Substitutions in an antibody Fv modeled against an AraC/XylS-type helix-turn-helix domain

The surface covered by the antibody was a largely helical face of a bacterial HTH AraC/XylS-type domain-containing protein, together with the loop that follows its last helix. Every structure here was modeled, so each effect on binding should be read as a prediction and not a measurement.

Target sequence: MPMQHAVIGALPGGKLRRVMAYIQSNLHRELRLAELSAVVHMSPYHFARLFKRATGVSPYRFVVHRRMDASIALLTTSTSSISSIARAVGFKTASHFATTFRRLTGVTPSAYQAGRAGVANSRAATSSARHSA

Starting Fv: VH: EVQLQESGPSLVKPSQTLSLTCSVTGDSITSGLWSWIRKFPGNKLEYMGYISSSGKTYYHPSLKSRISITRDTSKNQHYLQLSSVTTEDTATYYCANNKLDYWGEGTLVTVSA VL: DIVLTQSPATLSVTPGDSVSLSCRASQSGLFSLHWYQQKSHESPRLLIKYTSMLESGIPSRFSGSGSGTDFTLSINSVETEDFGMYFCQQGLLRPFTFGGGTKLEIK

A model of the two together, with the target as the first chain:
Amino acid sequence: MPMQHAVIGALPGGKLRRVMAYIQSNLHRELRLAELSAVVHMSPYHFARLFKRATGVSPYRFVVHRRMDASIALLTTSTSSISSIARAVGFKTASHFATTFRRLTGVTPSAYQAGRAGVANSRAATSSARHSA
Amino acid sequence: EVQLQESGPSLVKPSQTLSLTCSVTGDSITSGLWSWIRKFPGNKLEYMGYISSSGKTYYHPSLKSRISITRDTSKNQHYLQLSSVTTEDTATYYCANNKLDYWGEGTLVTVSA
Amino acid sequence: DIVLTQSPATLSVTPGDSVSLSCRASQSGLFSLHWYQQKSHESPRLLIKYTSMLESGIPSRFSGSGSGTDFTLSINSVETEDFGMYFCQQGLLRPFTFGGGTKLEIK
Repeated sequence: MPMQHAVIGALPGGKLRRVMAYIQSNLHRELRLAELSAVVHMSPYHFARLFKRATGVSPYRFVVHRRMDASIALLTTSTSSISSIARAVGFKTASHFATTFRRLTGVTPSAYQAGRAGVANSRAATSSARHSA
Repeated sequence: EVQLQESGPSLVKPSQTLSLTCSVTGDSITSGLWSWIRKFPGNKLEYMGYISSSGKTYYHPSLKSRISITRDTSKNQHYLQLSSVTTEDTATYYCANNKLDYWGEGTLVTVSA
Repeated sequence: DIVLTQSPATLSVTPGDSVSLSCRASQSGLFSLHWYQQKSHESPRLLIKYTSMLESGIPSRFSGSGSGTDFTLSINSVETEDFGMYFCQQGLLRPFTFGGGTKLEIK
């Protein structure tokens, strides 16, 4: 273990940083589990277990989260089409991107791009909508 | 290495406009987002807003009527203006990059008569 | 707005103790939760990004974890340079918000 205070049951910090950097640099294309595990010279199953211990989520879910974060950056900095942004962050279709984005953030990508984020919906009959300033 | 430095007056009178400059070196302000954050007495942090690489802005809703974030790309600077200040705007003001991993040193601005 | 509630407000320890600082979110699904340290007269310093990713240059005695609405910053064997303020921060939903902070102080 290269770390001073060993992290038992988790990826060594250097390998974790390497695979995270690899993911971040390659979000635009398909990232297969075998490819990620090869970056750190592990079998896919062993890698997935250790990665989850180190990060709290599976490699697949981690990639999705990074893609959503990258898409938020693009949605806030540009007026590019939703389909263009979806492809730039590694989604094959705008439909799948939009569904995933809304499920994880609660708003559509187009609403987010327009600056609408969590504004009380007139159809919501909740007390928070009545008390929101 | 990215470095940010806030500058501006340390004392502002109530009802005036607070104006601060963030000077950036080691990166271009035409890439990513550039943010303003403030820390109140009592250690409360508030994210105030940003200006994007395309010049698009976002402002915290509680500040939207009083805040303006602008930039001068030729000087690699971005600016905060906060109008109609009160003593409740007394805080240390920071600028930071998109990921909030590079922060300026901060500048204390006191609002008092 | 996403409210981040940190506890305890103050944590008094001796060097060598191991501690955990809590951050509870008002809603789940925050995959963009981060931890900052701020010492007196310094600007905030990013320690942990995305719940558990240790920032480059941060000692391995720091770690982060979390699920649902509950997030934790852990320091294994506190050192004297670790005393100061700790903040959690979410950068997912606008407005972006910080927790109220935990002061880590010498007992």

Heavy- and light-chain residues carry the prefixes H: and L:, numbered sequentially along each chain; target residues have no prefix. The covered surface ran from Met20, Thr55 and Phe62, past the helix bearing His65, Arg66 and Asp69, to Thr77, Leu104, Thr105 and Tyr112. Each variant was compared with the template, the best design up to that point.

The first variant, L:R94K, replaced a CDR-L3 arginine that lay against Tyr112 and Ala117. It ranked lower, and the model could not place it reliably on the target. Lysine kept the charge, which suggested that arginine's flat guanidinium group, suited to stacking and hydrogen bonding, mattered as well.

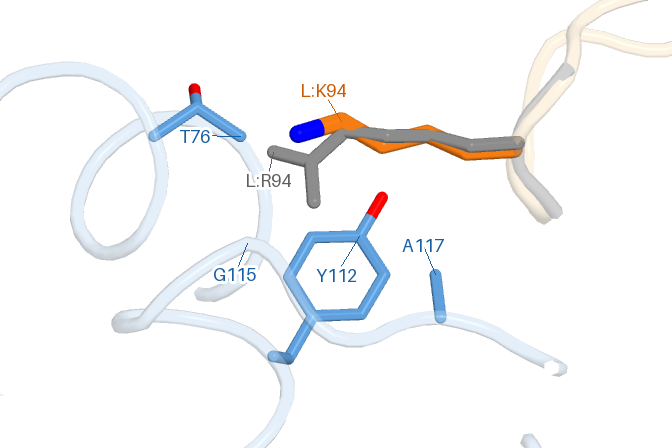
L:R94K, overlaid on the template pose near Tyr112 and Ala117, with the old side chain gray, the new one orange and target residues blue. These views use one predicted model apiece and draw its polar contacts as dashes; a bond that most other predictions lack is treated as absent in the text.

L:G29L/R94Y/F96E changed the same arginine, a CDR-L1 glycine that grazed Leu104, and a CDR-L3 phenylalanine that grazed Tyr112. Predicted affinity was lower, with no dependable binding geometry. Losing the arginine might have been enough, but the three effects could not be separated.

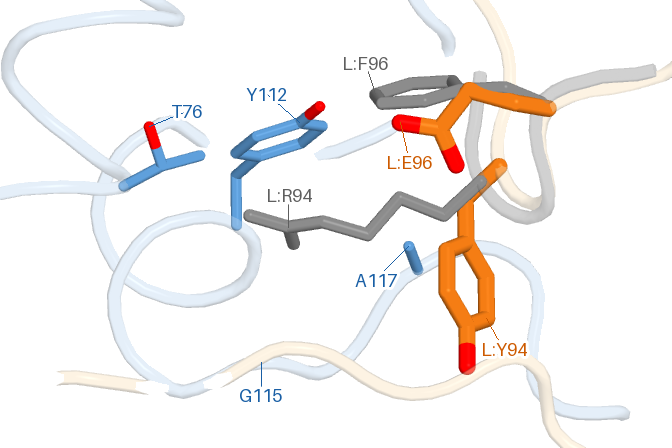
L:R94Y/F96E, overlaid on the template pose near Tyr112, Gly115 and Ala117.

L:F31D/L92Y/R94S also removed L:Arg94. In CDR-L1, L:Phe31 rested on His65, Met68 and Leu104 and made a backbone hydrogen bond to Arg66, while the backbone of L:Leu92 bonded to Tyr112. This variant ranked far lower, and its position was uncertain. Among other possible costs, it brought a carboxylate toward a largely nonpolar patch beside the acidic Asp69.

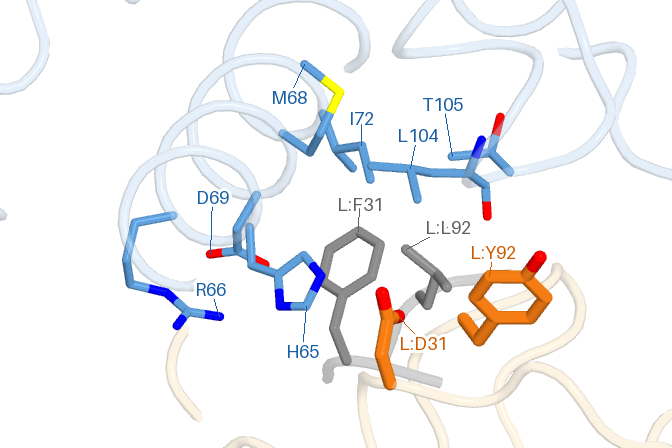
L:F31D/L92Y, overlaid on the template pose near His65, Met68, Asp69 and Leu104.

Three serines were exchanged in H:S52L/S54D with L:S52R. In CDR-H2, H:Ser52 brushed Thr76 and H:Ser54 had no persistent contact; in CDR-L2, L:Ser52 sat against Thr55. The combination ranked lower and gave no well-defined complex. Larger side chains may have crowded the interface, though none was tested alone.

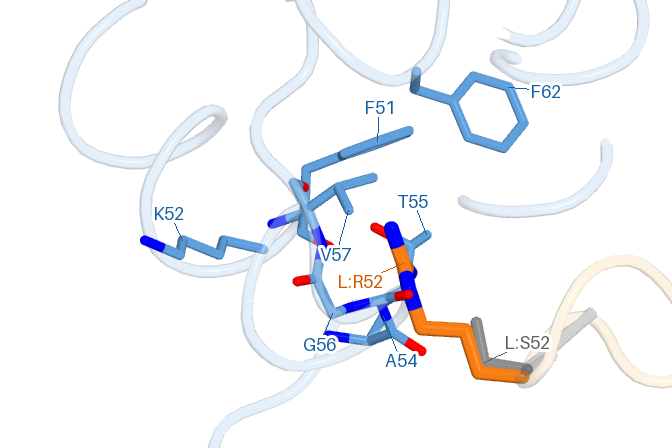
L:S52R, overlaid on the template pose near Thr55, Gly56 and Phe62.

L:F31N changed only the phenylalanine lying on His65, Met68 and Leu104. Predicted affinity fell, and no trustworthy pose emerged. A small polar amide presumably could not replace the ring's broad nonpolar surface.

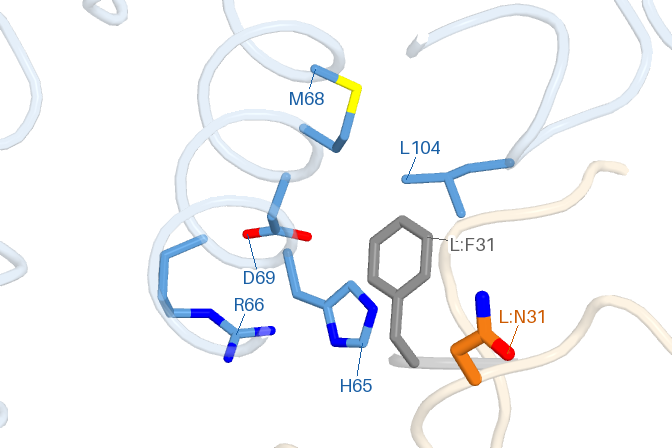
L:F31N, overlaid on the template pose near His65, Met68 and Leu104.

L:F96I exchanged the ring at the edge of Tyr112 for a branched aliphatic group. The variant ranked lower and could not be docked with confidence. So slight a contact did not explain this; the ring may have supported CDR-L3 or the pairing of the two chains.

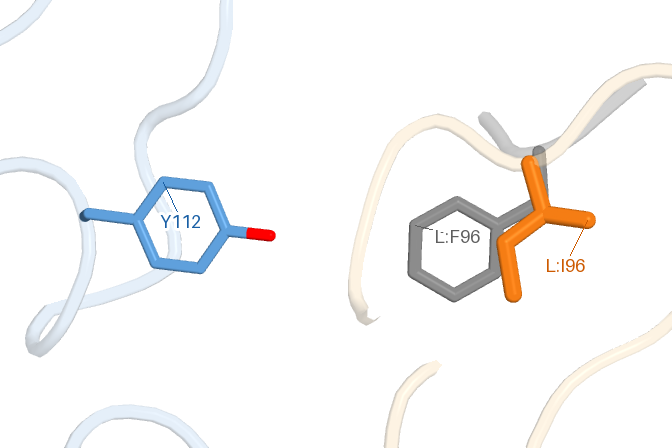
L:F96I, overlaid on the template pose beside Tyr112.

The next variant combined H:T57I/Y58Q with L:M53E. Neither CDR-H2 residue had a lasting target contact, whereas L:Met53 in CDR-L2 lay on Met20 and Phe62. It ranked far higher and became the template. The Fv shifted, and H:Gln58 formed a hydrogen bond to the backbone of Gly115. H:Ile57 and L:Glu53 made no consistent contacts, and the bond from L:Phe31 to Arg66 was lost. The new hydrogen bond or the altered pose could have contributed, but no single substitution could be credited.

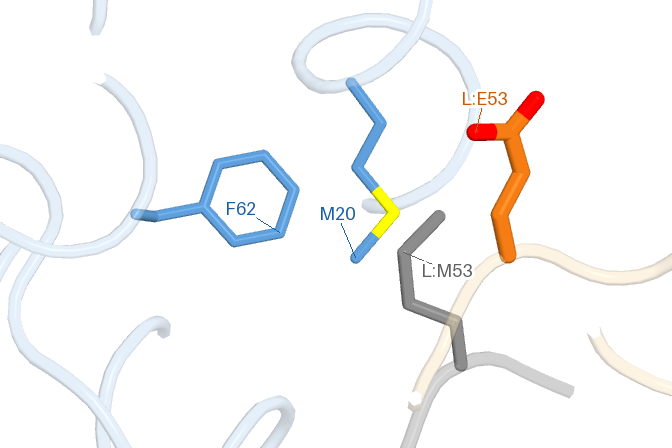
L:M53E, shown with target residues Met20 and Phe62.

L:L93G removed a CDR-L3 side chain that now contacted Thr105 and Gly118. Its predicted affinity was lower than the template's. The glycine only skimmed Ala117, and the pose moved. H:Lys99 gained a salt bridge to Asp69 and L:Phe31 reached Ile72, but L:Lys49 approached the like-charged Arg66. Contacts from L:Phe31 and L:Ser32 to Asp69, and from H:Leu33 to Thr76, disappeared. The leucine probably helped hold the Fv in register.

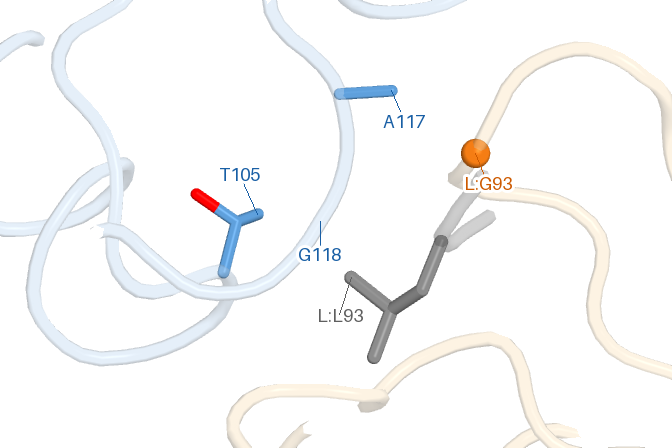
L:L93G, shown with Thr105, Ala117 and Gly118.

H:L33N/K56Y with L:F96R altered the CDR-H1 leucine on Thr76 and Thr77, a CDR-H2 lysine hydrogen-bonded to the Gln113 backbone, and the ring bordering Tyr112. The result ranked far lower, without a credible pose. Lost packing, a lost hydrogen bond and a charge at L:96 were all plausible causes.

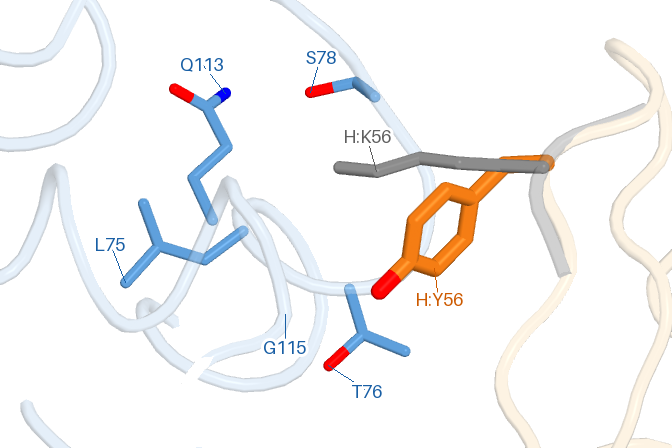
H:K56Y, overlaid on the template pose near Thr76, Gln113 and Gly115.

In L:F31L/T51S/G91S, the phenylalanine being replaced covered His65, Met68, Asp69 and Leu104. L:Thr51 had no regular contact, and L:Gly91 lightly touched Ile72 and Tyr112. Predicted affinity was far lower, and the placement was unreliable. Leucine may have been a poor substitute for the flat ring, although the serines could also have been responsible.

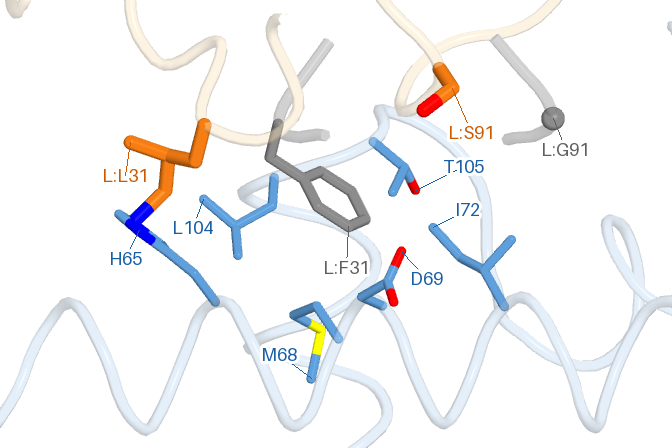
L:F31L/G91S, shown with His65, Met68, Ile72 and Leu104.

L:L92M replaced a leucine that leaned on Ile72 and bonded to Tyr112 through its backbone. This variant ranked higher and was carried forward. Methionine kept both interactions, so the contacts did not explain the gain; its flexible, unbranched chain may simply have fitted better.

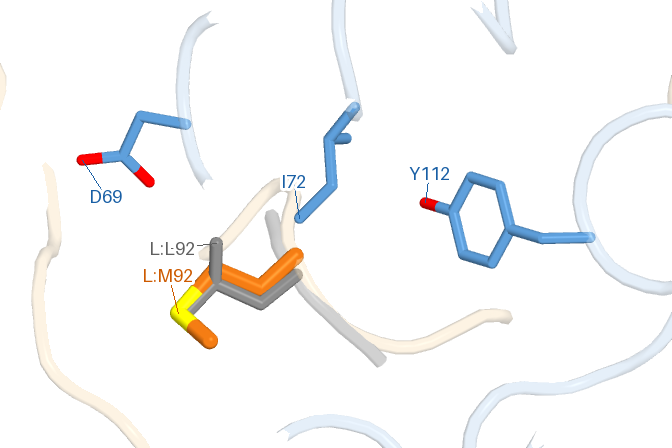
L:L92M, shown with Asp69, Ile72 and Tyr112.

L:F31L/R94T/F96M was built on this template. L:Phe31 occupied its usual patch, again bonded to Arg66; L:Arg94 lay on Tyr112 and Ala117 and bonded to the Tyr112 backbone; and L:Phe96 just reached Tyr112. The variant ranked far lower, with no settled binding mode. Each position had already suffered from a single substitution, so the losses may have accumulated.

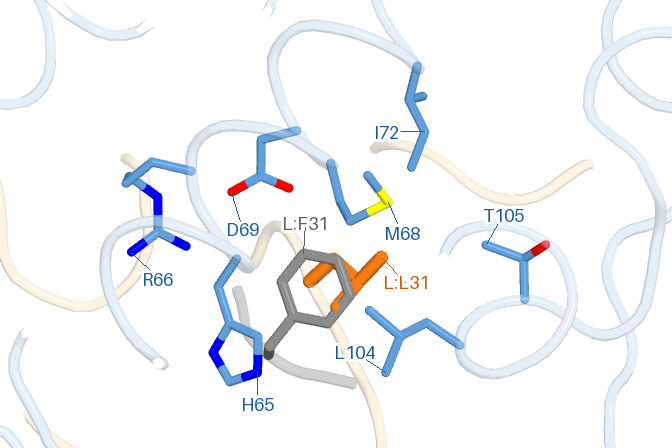
L:F31L, overlaid on the template pose near His65, Met68, Asp69 and Leu104.

L:L54W enlarged a CDR-L2 residue that had no sustained contact with the target. Predicted affinity was higher, and the variant became the template. The tryptophan lay against Leu16 and Arg17, while L:Ser52 gained contact with Thr55 and the backbone of framework residue L:Ile58 bonded to Arg17. The large indole probably reached a surface that leucine could not, one well suited to an aromatic ring.

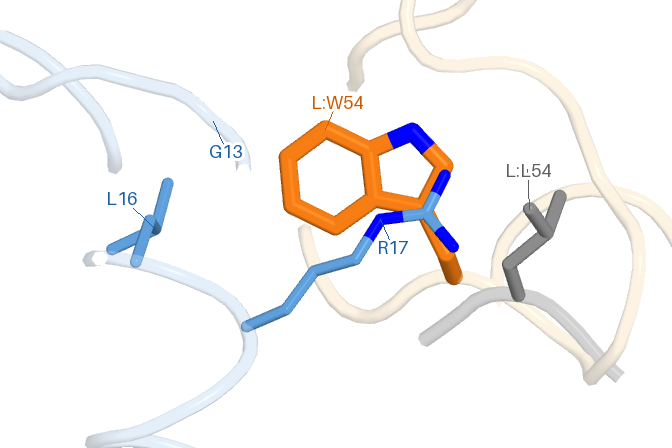
L:L54W, shown with Gly13, Leu16 and Arg17.

H:S52A with L:G29D/L33I changed a serine that brushed Thr76 and Thr77, the glycine near Leu104, and a CDR-L1 leucine with no stable target contact. It ranked higher and was retained. The alanine kept the same light touch, and neither new light-chain residue engaged the target consistently. However, L:Phe31 gained a backbone hydrogen bond to His65 and contact with Ile72, and L:Ser52 reached Met20. The benefit was probably indirect and could not be assigned to one substitution.

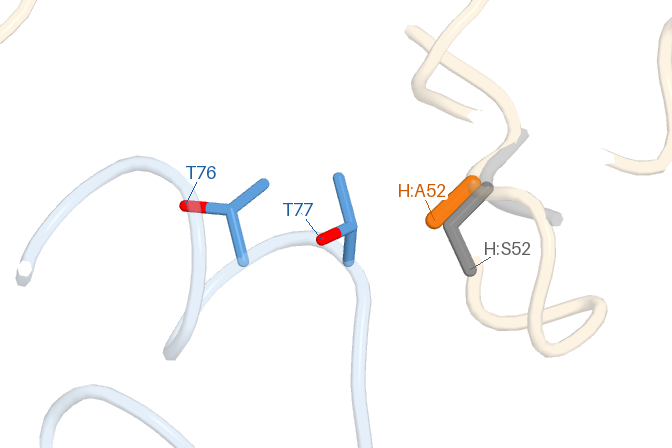
H:S52A, shown with Thr76 and Thr77.

This last template was the best design overall, carrying H:S52A/T57I/Y58Q and L:G29D/L33I/M53E/L54W/L92M. It ranked far higher than the starting Fv, and its interface was modeled with confidence.

Final Fv: VH: EVQLQESGPSLVKPSQTLSLTCSVTGDSITSGLWSWIRKFPGNKLEYMGYIASSGKIQYHPSLKSRISITRDTSKNQHYLQLSSVTTEDTATYYCANNKLDYWGEGTLVTVSA VL: DIVLTQSPATLSVTPGDSVSLSCRASQSDLFSIHWYQQKSHESPRLLIKYTSEWESGIPSRFSGSGSGTDFTLSINSVETEDFGMYFCQQGMLRPFTFGGGTKLEIK

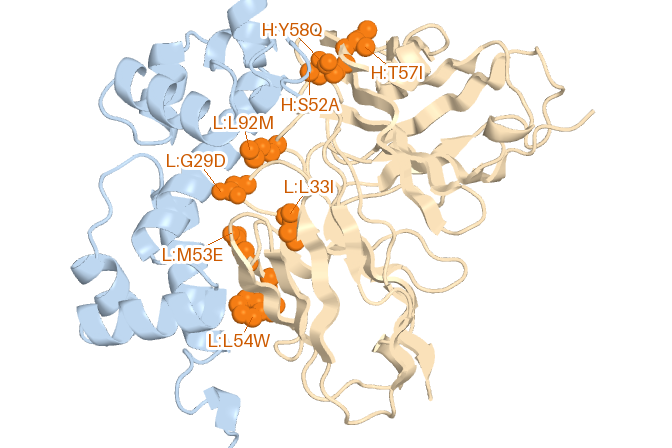
The whole final complex, with the target pale blue, the Fv pale orange and side chains that differ from the start as orange spheres.

The predictions favored phenylalanine at L:31, spread over His65, Met68, Ile72 and Leu104, and arginine at L:94, against Tyr112. They also favored methionine at L:92, leucine at L:93 on Thr105, phenylalanine at L:96, and tryptophan at L:54 on Leu16 and Arg17. Less directly supported, since none was tested alone, were H:Leu33 on Thr76 and Thr77, hydrogen bonds from H:Lys56 and H:Gln58 to the backbones of Gln113 and Gly115, and the salt bridge that L:Glu53 made with Arg66 in the final model. The changes to avoid, on these predictions, were a small polar residue at L:31, glycine at L:93, and even conservative replacements of L:Arg94 or L:Phe96.